The target is a winged helix-turn-helix transcriptional regulator from Bacillales.

Target sequence: MEKTQIVHTREQLKAISDPLRVQLLVLLIEKEYTGQQLSEILEIPRSKVHYHLKALEKVNFIQLIREEVKGGTVQKFYRAVALSFLPGIELFPYADEISQANRMALIKTIDRVKERVFNAPSKAFFEDDKFGTSMIQAEVNLTKDQFEKITNKINELFDEIILMEKENKSNLNTRMYYLGSFGFEITNAFFRE

Starting binder: MKELIKELERLAKILVNGKDLTALQTHRLITEYAKLYQKIFRKYYNDEDATVNAAPNRTIVSD

Modelled complex:
């Protein structure tokens, strides 16, 4: 699997405008799956999954990785072609469609965060582990330039996190943490204006 | 504008074809791509306040 692909055409962009196709792509970025496995995870008919998998394959967002014979049937394993999909300049006229695809991708990614929380070990939430969980949120008024500055600082923080993990390559006393960040403009505060 | 587009295309080729990229290199290059993409977008529409985020959703998978 490559790290990055560029989206060049409106046809490609339309393929990730459908909520179910975005959900499938988000799952297939995580690992390989068969259509049957995806049907079971999403609780939708196999025929509907296969229809959308073919649409994603047509625009080269997913690829067939391998096949297995199981019980006399061929099981096809798919995976996303890349971890990240970035728009090319050809998509400038379709910025609103890019925005909608970005919103849907965020929604489906948040669903995957919920799944990680549901499956987290109980000890992650115990009070006697002072750093087991971290949840910080705020609704704040910033200028566009201030928000961009904060975003850049968050990107730098993730640079440091990557370097820390690299330093731990021989360290057996590590734990697996899920770390994420998101921020976006809102219209109405939930925590009071 | 031609120079900025050439640089964006150079970044794209590295990101797509660079099979030896580390997670850190990839993350930094995506950041550069997104910033340059927005800069070109603003020039394309002649609007310094126009926004587009090329990389709002990023996944870092360690090497």

All structures here, and all verdicts on whether binding rises, falls or holds, are computed rather than measured.

## Design 1

If L21E/F41Y/A54Q were built, would it outbind the starting design?

Prediction: Probably not; it would fall far short. Binder position 41 meets target Phe92 and Ala95 with or without the hydroxyl. Gln54 gives up alanine's packing on target Pro87, and Glu21 finds no steady partner. Contacts slip elsewhere too, and no single swap can be blamed.

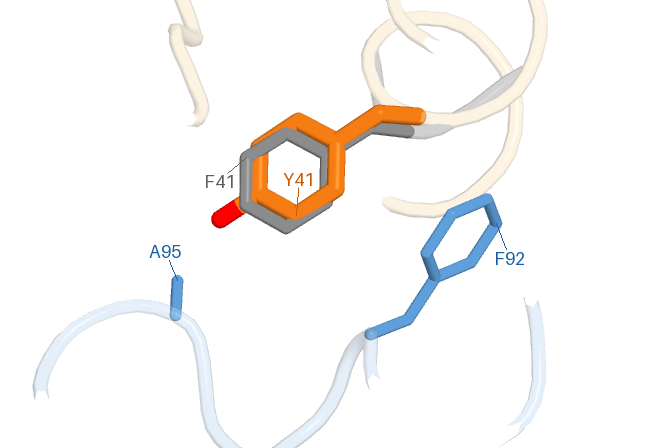
F41Y beside target Phe92 and Ala95, with the old side chain gray, the new one orange and target residues blue. The close-ups each come from a single predicted structure, whose polar contacts are dashed; the text follows the consensus of the predictions, so the two can differ.

## Design 2

Does P56F/N57F gain or lose affinity relative to the starting design?

Prediction: It gains affinity. In the binder's C-terminal loop, Pro56 packed only on target Asn102. Phe56 reaches a largely hydrophobic pocket including target Val7, Leu13, Ile16, Phe85, Pro87 and Ala101. Phe57 trades asparagine's hydrogen bond for packing on target Leu25, Val26, Ile29 and Phe85.

Both also hydrogen-bond, backbone to backbone, with target Phe85. Covering greasy surface while pairing with a strand plausibly explains the gain. This becomes the running best.

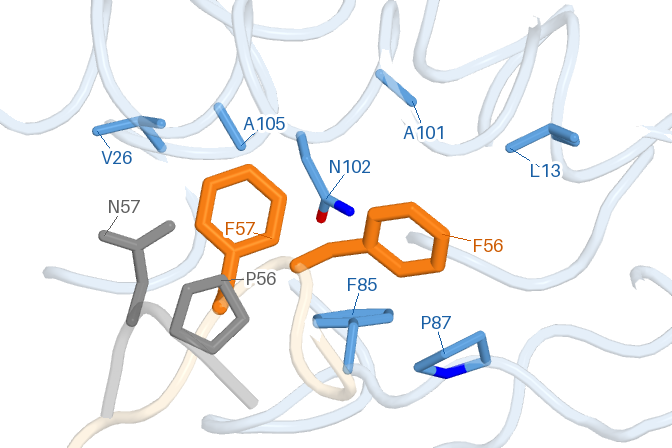
P56F/N57F among target Leu13, Val26, Phe85 and Pro87, with the old binder laid onto the new pose.

## Design 3

Does N46G/F56P/F57Q weaken or strengthen the binder's grip?

Prediction: It weakens it greatly. Binder position 46 has no steady contact either way. Pro56 retreats to target Asn102, and both backbone bonds to target Phe85 disappear. Gln57 hydrogen-bonds to target Ala105 and Thr109, apparently poor compensation for the lost hydrophobic packing.

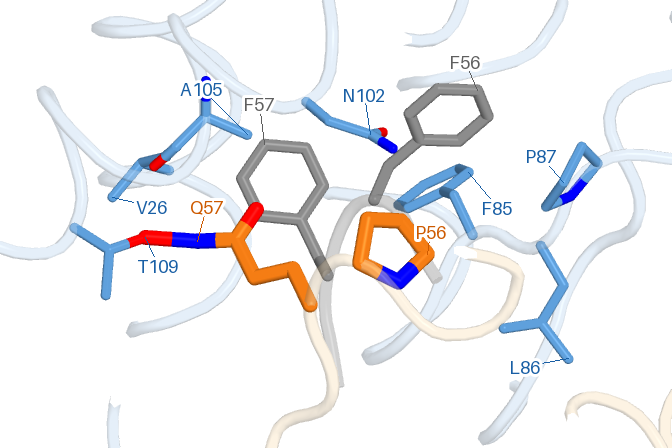
F56P/F57Q near target Phe85, Asn102, Ala105 and Thr109.

## Design 4

Does A54R/F57A damage the interface?

Prediction: Yes, binding likely suffers badly. Binder position 54 only grazes the target as either residue. Ala57 keeps the backbone bond to target Phe85 but cannot reach target Leu25, Val26 or Ile29. This suggests that strand pairing needs side-chain packing alongside it.

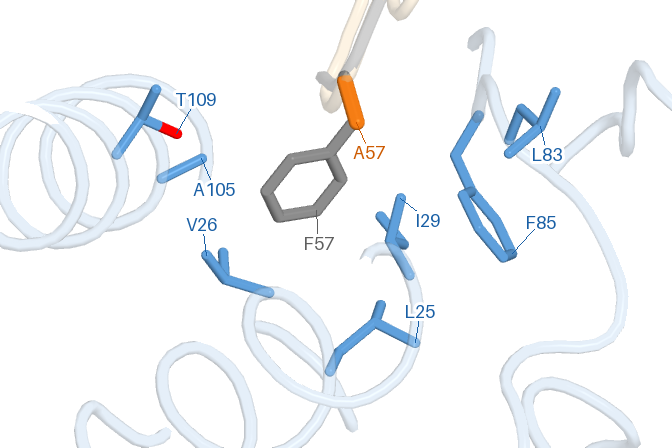
F57A facing target Leu25, Val26, Ile29 and Phe85.

## Design 5

What does A54P/A55G/F56P do to complex formation?

Prediction: Complex formation is strongly disfavoured. Binder positions 54 and 55 remain peripheral. Pro56 touches target Ile16 and Asn102 but leaves most of the pocket, and it has no amide hydrogen to offer a strand. Losing the aromatic ring is the likeliest cause, although glycine may also loosen the loop.

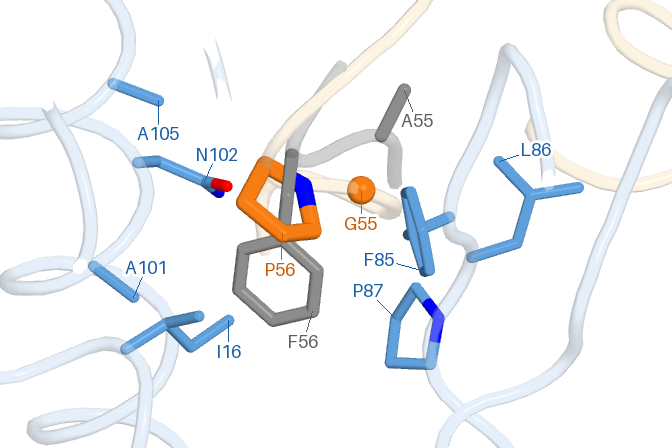
F56P and A55G near target Ile16, Phe85 and Asn102.

## Design 6

Does N53A/A55Q/V61P reduce affinity for the target?

Prediction: No, it raises it. Ala53 still packs on target Asn102, while the backbone hydrogen bond to that residue shifts from binder position 53 to Gln55. Pro61 rests on target Glu2, where valine met target Leu83. These modest rearrangements do not clearly explain the gain. All three swaps join the running best.

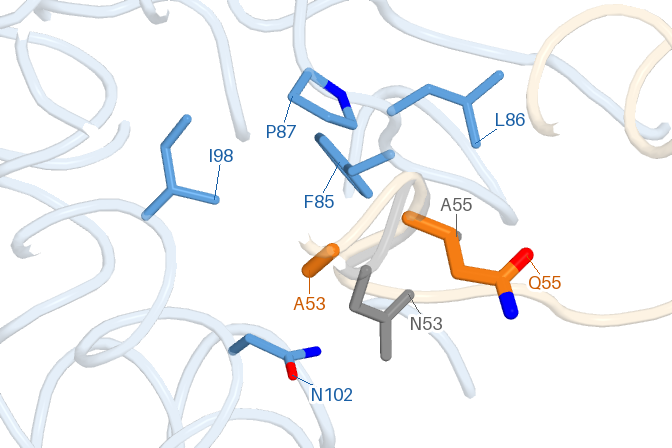
N53A/A55Q near target Pro87, Ile98 and Asn102.

## Design 7

Would Y33A/R42Y beat the running best at binding?

Prediction: Probably not; it would trail by a wide margin. Both swaps lie in the binder's second helix. Tyr33 packed on target Ile6 and Leu86 and hydrogen-bonded to the backbone of target Pro87, and alanine does neither. Tyr42 forfeits arginine's salt bridge with target Glu148. Either loss could matter.

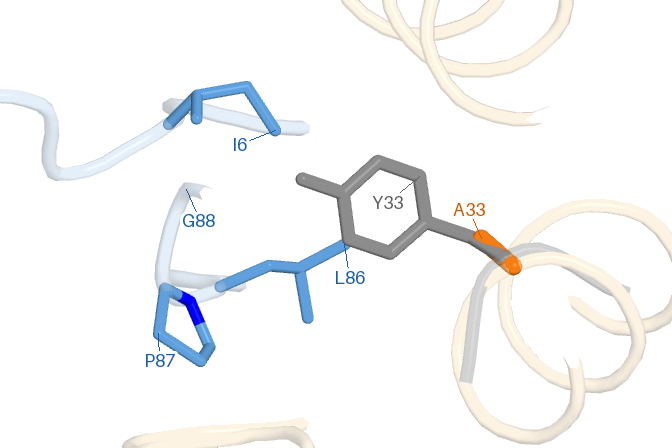
Y33A beside target Ile6, Leu86 and Pro87.

## Design 8

Is affinity gained or lost with A23H/Y33E/Y45H?

Prediction: It is lost. Binder position 23 only brushes target Ile162 before and after. Glu33 puts a charge beside nonpolar target Leu86 and Pro87 and hardly touches them. His45 drops tyrosine's hydrogen bond to the backbone of target Phe92. Both replacements seem to lack tyrosine's reach.

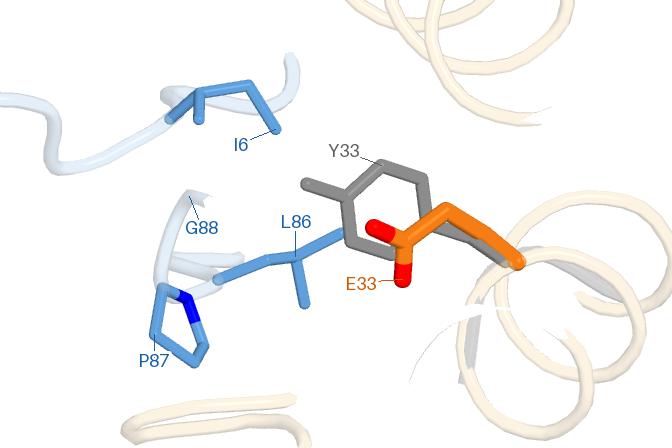
Y33E near target Ile6, Leu86 and Pro87.

## Design 9

Does A12L/I30V/R42F tighten or loosen the hold on the target?

Prediction: It loosens it. Leu12, in the binder's first helix, still meets target Ile6, but nearby binder Val16 loses that contact, perhaps through crowding. The smaller Val30 stays on target Leu86. Phe42 escapes arginine's like-charge encounter with target Lys144 but also loses the salt bridge to target Glu148.

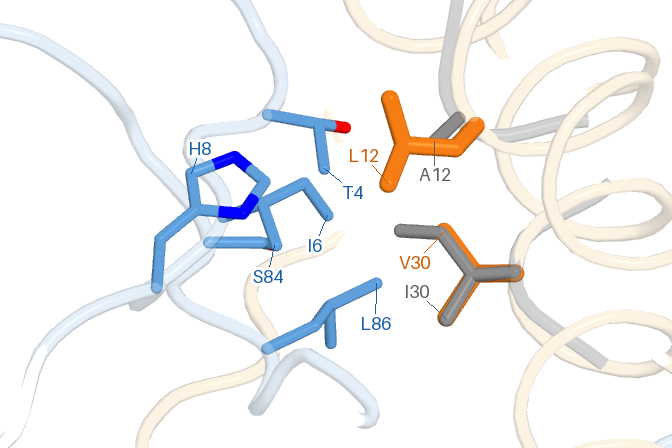
I30V and A12L beside target Ile6 and Leu86.

## Design 10

Is the interface harmed by Y37D/F41M/I60V?

Prediction: Yes, binding likely suffers. Binder Tyr37 lay across target Pro87, Gly88, Ile89 and Phe92, hydrogen-bonding to the glycine's backbone. The short, charged Asp37 reaches only target Phe92. Met41 lets go of target Ala95, and Val60 of target Phe158, so each swap covers less nonpolar surface.

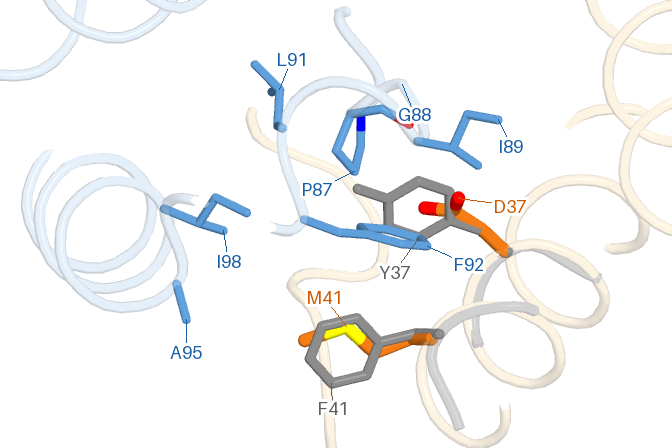
Y37D/F41M near target Gly88, Phe92 and Ala95.

## Design 11

How does complex formation respond to Y37W/Y44E/A54W?

Prediction: It is heavily disfavoured. Trp37 still packs broadly, now reaching target Ile98, but loses the hydrogen bond to target Gly88. Glu44 sets a charge against target Phe92 where a ring used to lie. Trp54 gains packing on target Leu86, yet the added bulk does not appear to repay these changes.

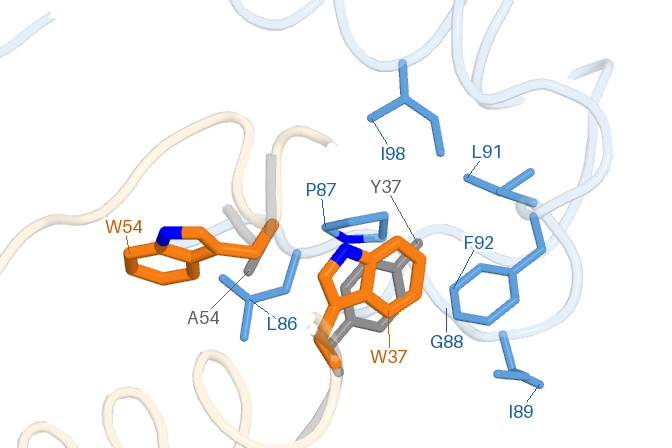
Y37W and A54W around target Leu86, Gly88, Phe92 and Ile98.

## Design 12

Does Y33D/R42W/F56Y lower affinity?

Prediction: Yes, sharply. Asp33 loses tyrosine's hydrogen bond and nearly all its packing. Trp42 leans on target Lys144 without the salt bridge to target Glu148. Tyr56 retains the strand pairing and most pocket contacts but misses target Leu91 and Ile98. Its hydroxyl may be unwelcome there, though the other swaps could account for the drop.

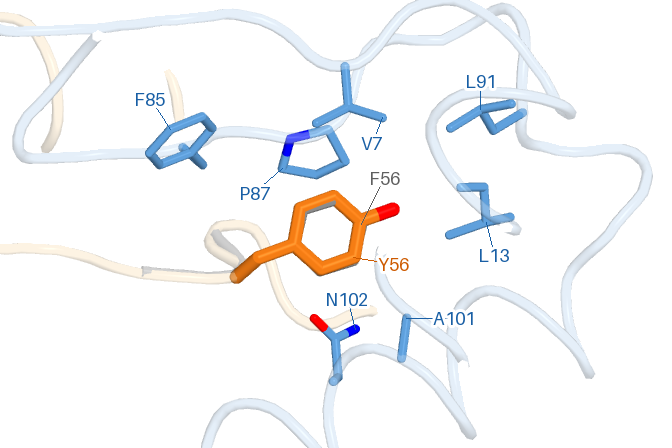
F56Y among target Val7, Leu13, Phe85 and Leu91.

## Design 13

If F56P/P61V were made, would it bind better than the running best?

Prediction: Probably not; it would be much weaker. Pro56 keeps only its packing on target Phe85 and Pro87, without the backbone bond. Val61 returns to target Leu83, and the binder's tail regains polar contacts. Since valine was compatible with the gain in design 2, the evidence points to the loss of binder Phe56.

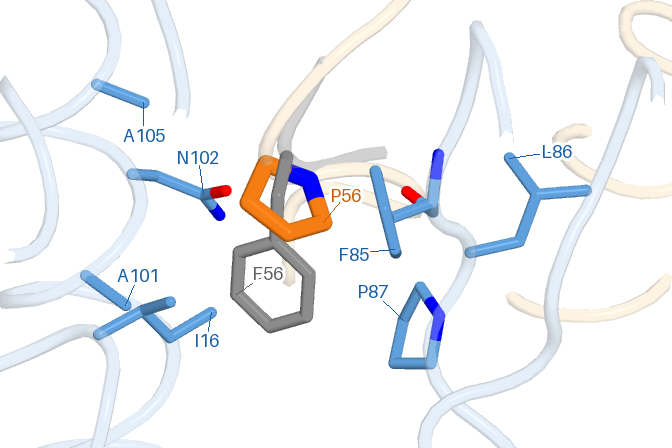
F56P near target Ile16, Phe85 and Pro87.

## Design 14

Does V52Y/P61K gain or lose affinity against the running best?

Prediction: It loses affinity. Tyr52 keeps valine's contact with target Ile98 and adds target Ala95. Lys61 gives up proline's contact with target Glu2 and only skims target Leu83. A more flexible binder tail may cost something, but the contacts leave the cause open.

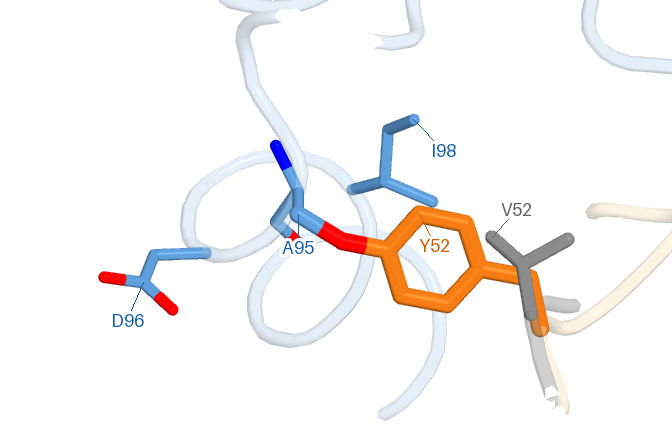
V52Y beside target Ala95, Asp96 and Ile98.

## Design 15

Is the grip stronger or weaker with R28K/Y33L/F57M?

Prediction: Far weaker. Lys28 preserves the salt bridge with target Asp159, and Met57 keeps phenylalanine's partners. Leu33, though hydrophobic, scarcely reaches target Ile6 and Leu86 and cannot bond to target Pro87. Binder Tyr37 also loses its hydrogen bond. Position 33 is the leading suspect, although methionine may fit less snugly than a ring.

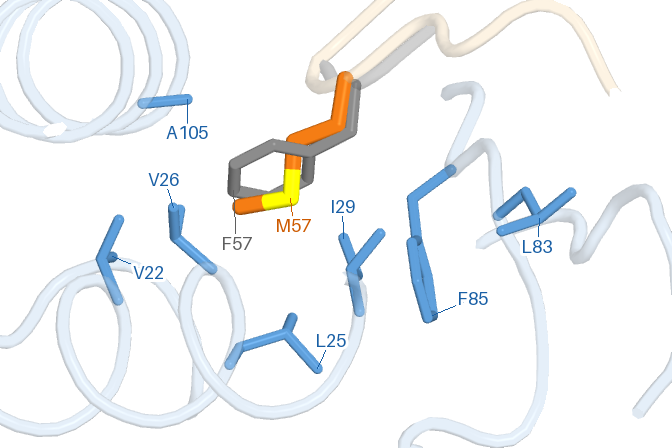
F57M against target Leu25, Val26, Ile29 and Phe85.

## Design 16

Does E9K/D20S/A34E damage the interface?

Prediction: No, it likely benefits binding. These binder positions had no steady contacts, and now Lys9, Ser20 and Glu34 merely brush target Ile89, Lys3 and Leu86, respectively. However, binder Gly18 and Lys19, between the helices, gain backbone hydrogen bonds to target Lys3. The benefit may therefore be indirect, through a better-seated loop. The running best takes on all three swaps.

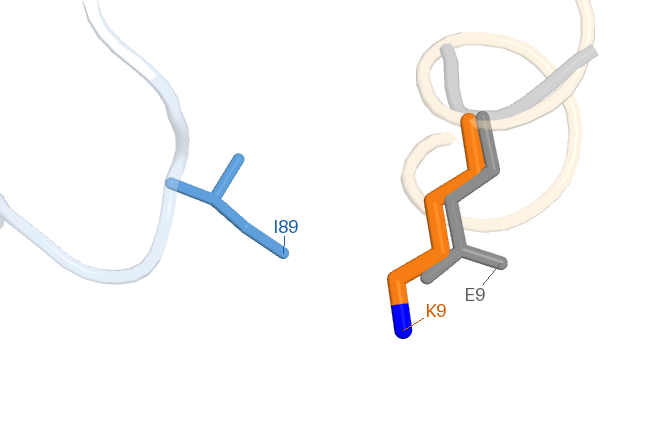
E9K beside target Ile89.

## Design 17

What effect does A53D/A54P/F56G have on complex formation?

Prediction: It is strongly disfavoured. Asp53 makes a backbone bond to target Asn102, and Pro54 packs on target Pro87. But Gly56 has no side chain for the pocket and loses the strand pairing, while binder Phe57 slips off target Val26. The small gains seem unable to offset an empty pocket.

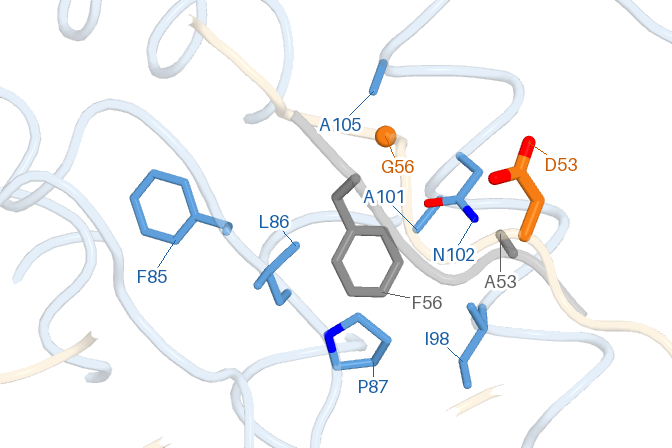
F56G and A53D near target Phe85, Pro87 and Asn102.

## Design 18

Does H27E/I30D/P61T reduce affinity?

Prediction: Yes, substantially. Binder His27 hydrogen-bonded to target Asn155 and Asp159 and packed on target Phe158 and Ile162. Glu27 keeps only the isoleucine and brings a negative charge close to target Asp159. Asp30 bonds to target Thr4 but presses a charge against target Leu86. Thr61 shifts from target Lys3 to Leu83. Misplaced carboxylates are a plausible cause.

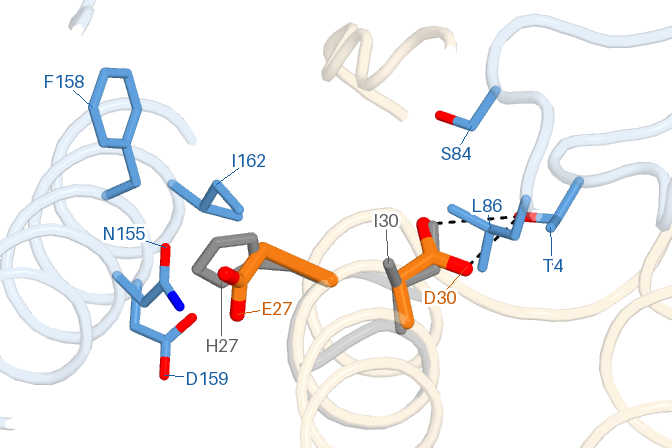
H27E/I30D near target Thr4, Leu86, Asn155 and Asp159.

## What this target favours

The overall best is design 16, which carries E9K/D20S/A34E/N53A/A55Q/P56F/N57F/V61P and is predicted to bind far better than the start.

Final binder: MKELIKELKRLAKILVNGKSLTALQTHRLITEYEKLYQKIFRKYYNDEDATVAAQFFRTIPSD

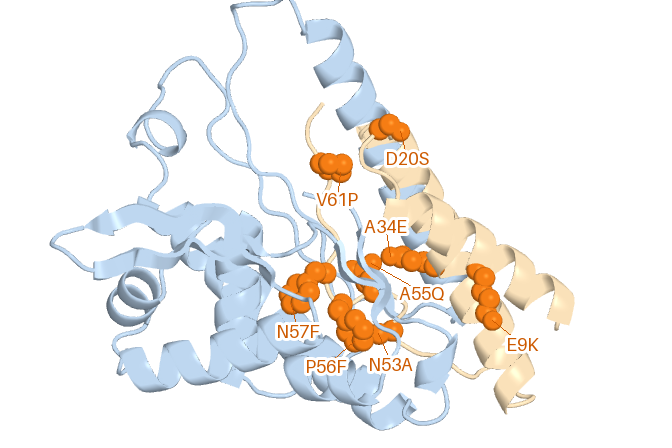
The whole final complex, with the target pale blue, the binder pale orange and side chains that differ from the start as orange spheres.

Above all, the predictions favour phenylalanines at binder positions 56 and 57, filling the hydrophobic patches around target Leu13 and Val26 while their backbone pairs with target Phe85.

Along the binder's second helix, they favour Tyr33 and Tyr37, which combine packing with hydrogen bonds to the target backbone, and aromatics at 41, 44 and 45 around target Phe92. Binder positions 30 and 60 suit isoleucine. His27 and a positive residue at 28 complement target Asp159, while binder Arg42 pairs with target Glu148. The binder's loop between the helices is best kept bonded to target Lys3.

Since swaps always came in groups, these individual preferences are inferences. The predictions argue against small or polar residues at binder positions 56 and 57, replacing Tyr33, adding bulk for its own sake, and placing acidic side chains on hydrophobic patches or beside target Asp159.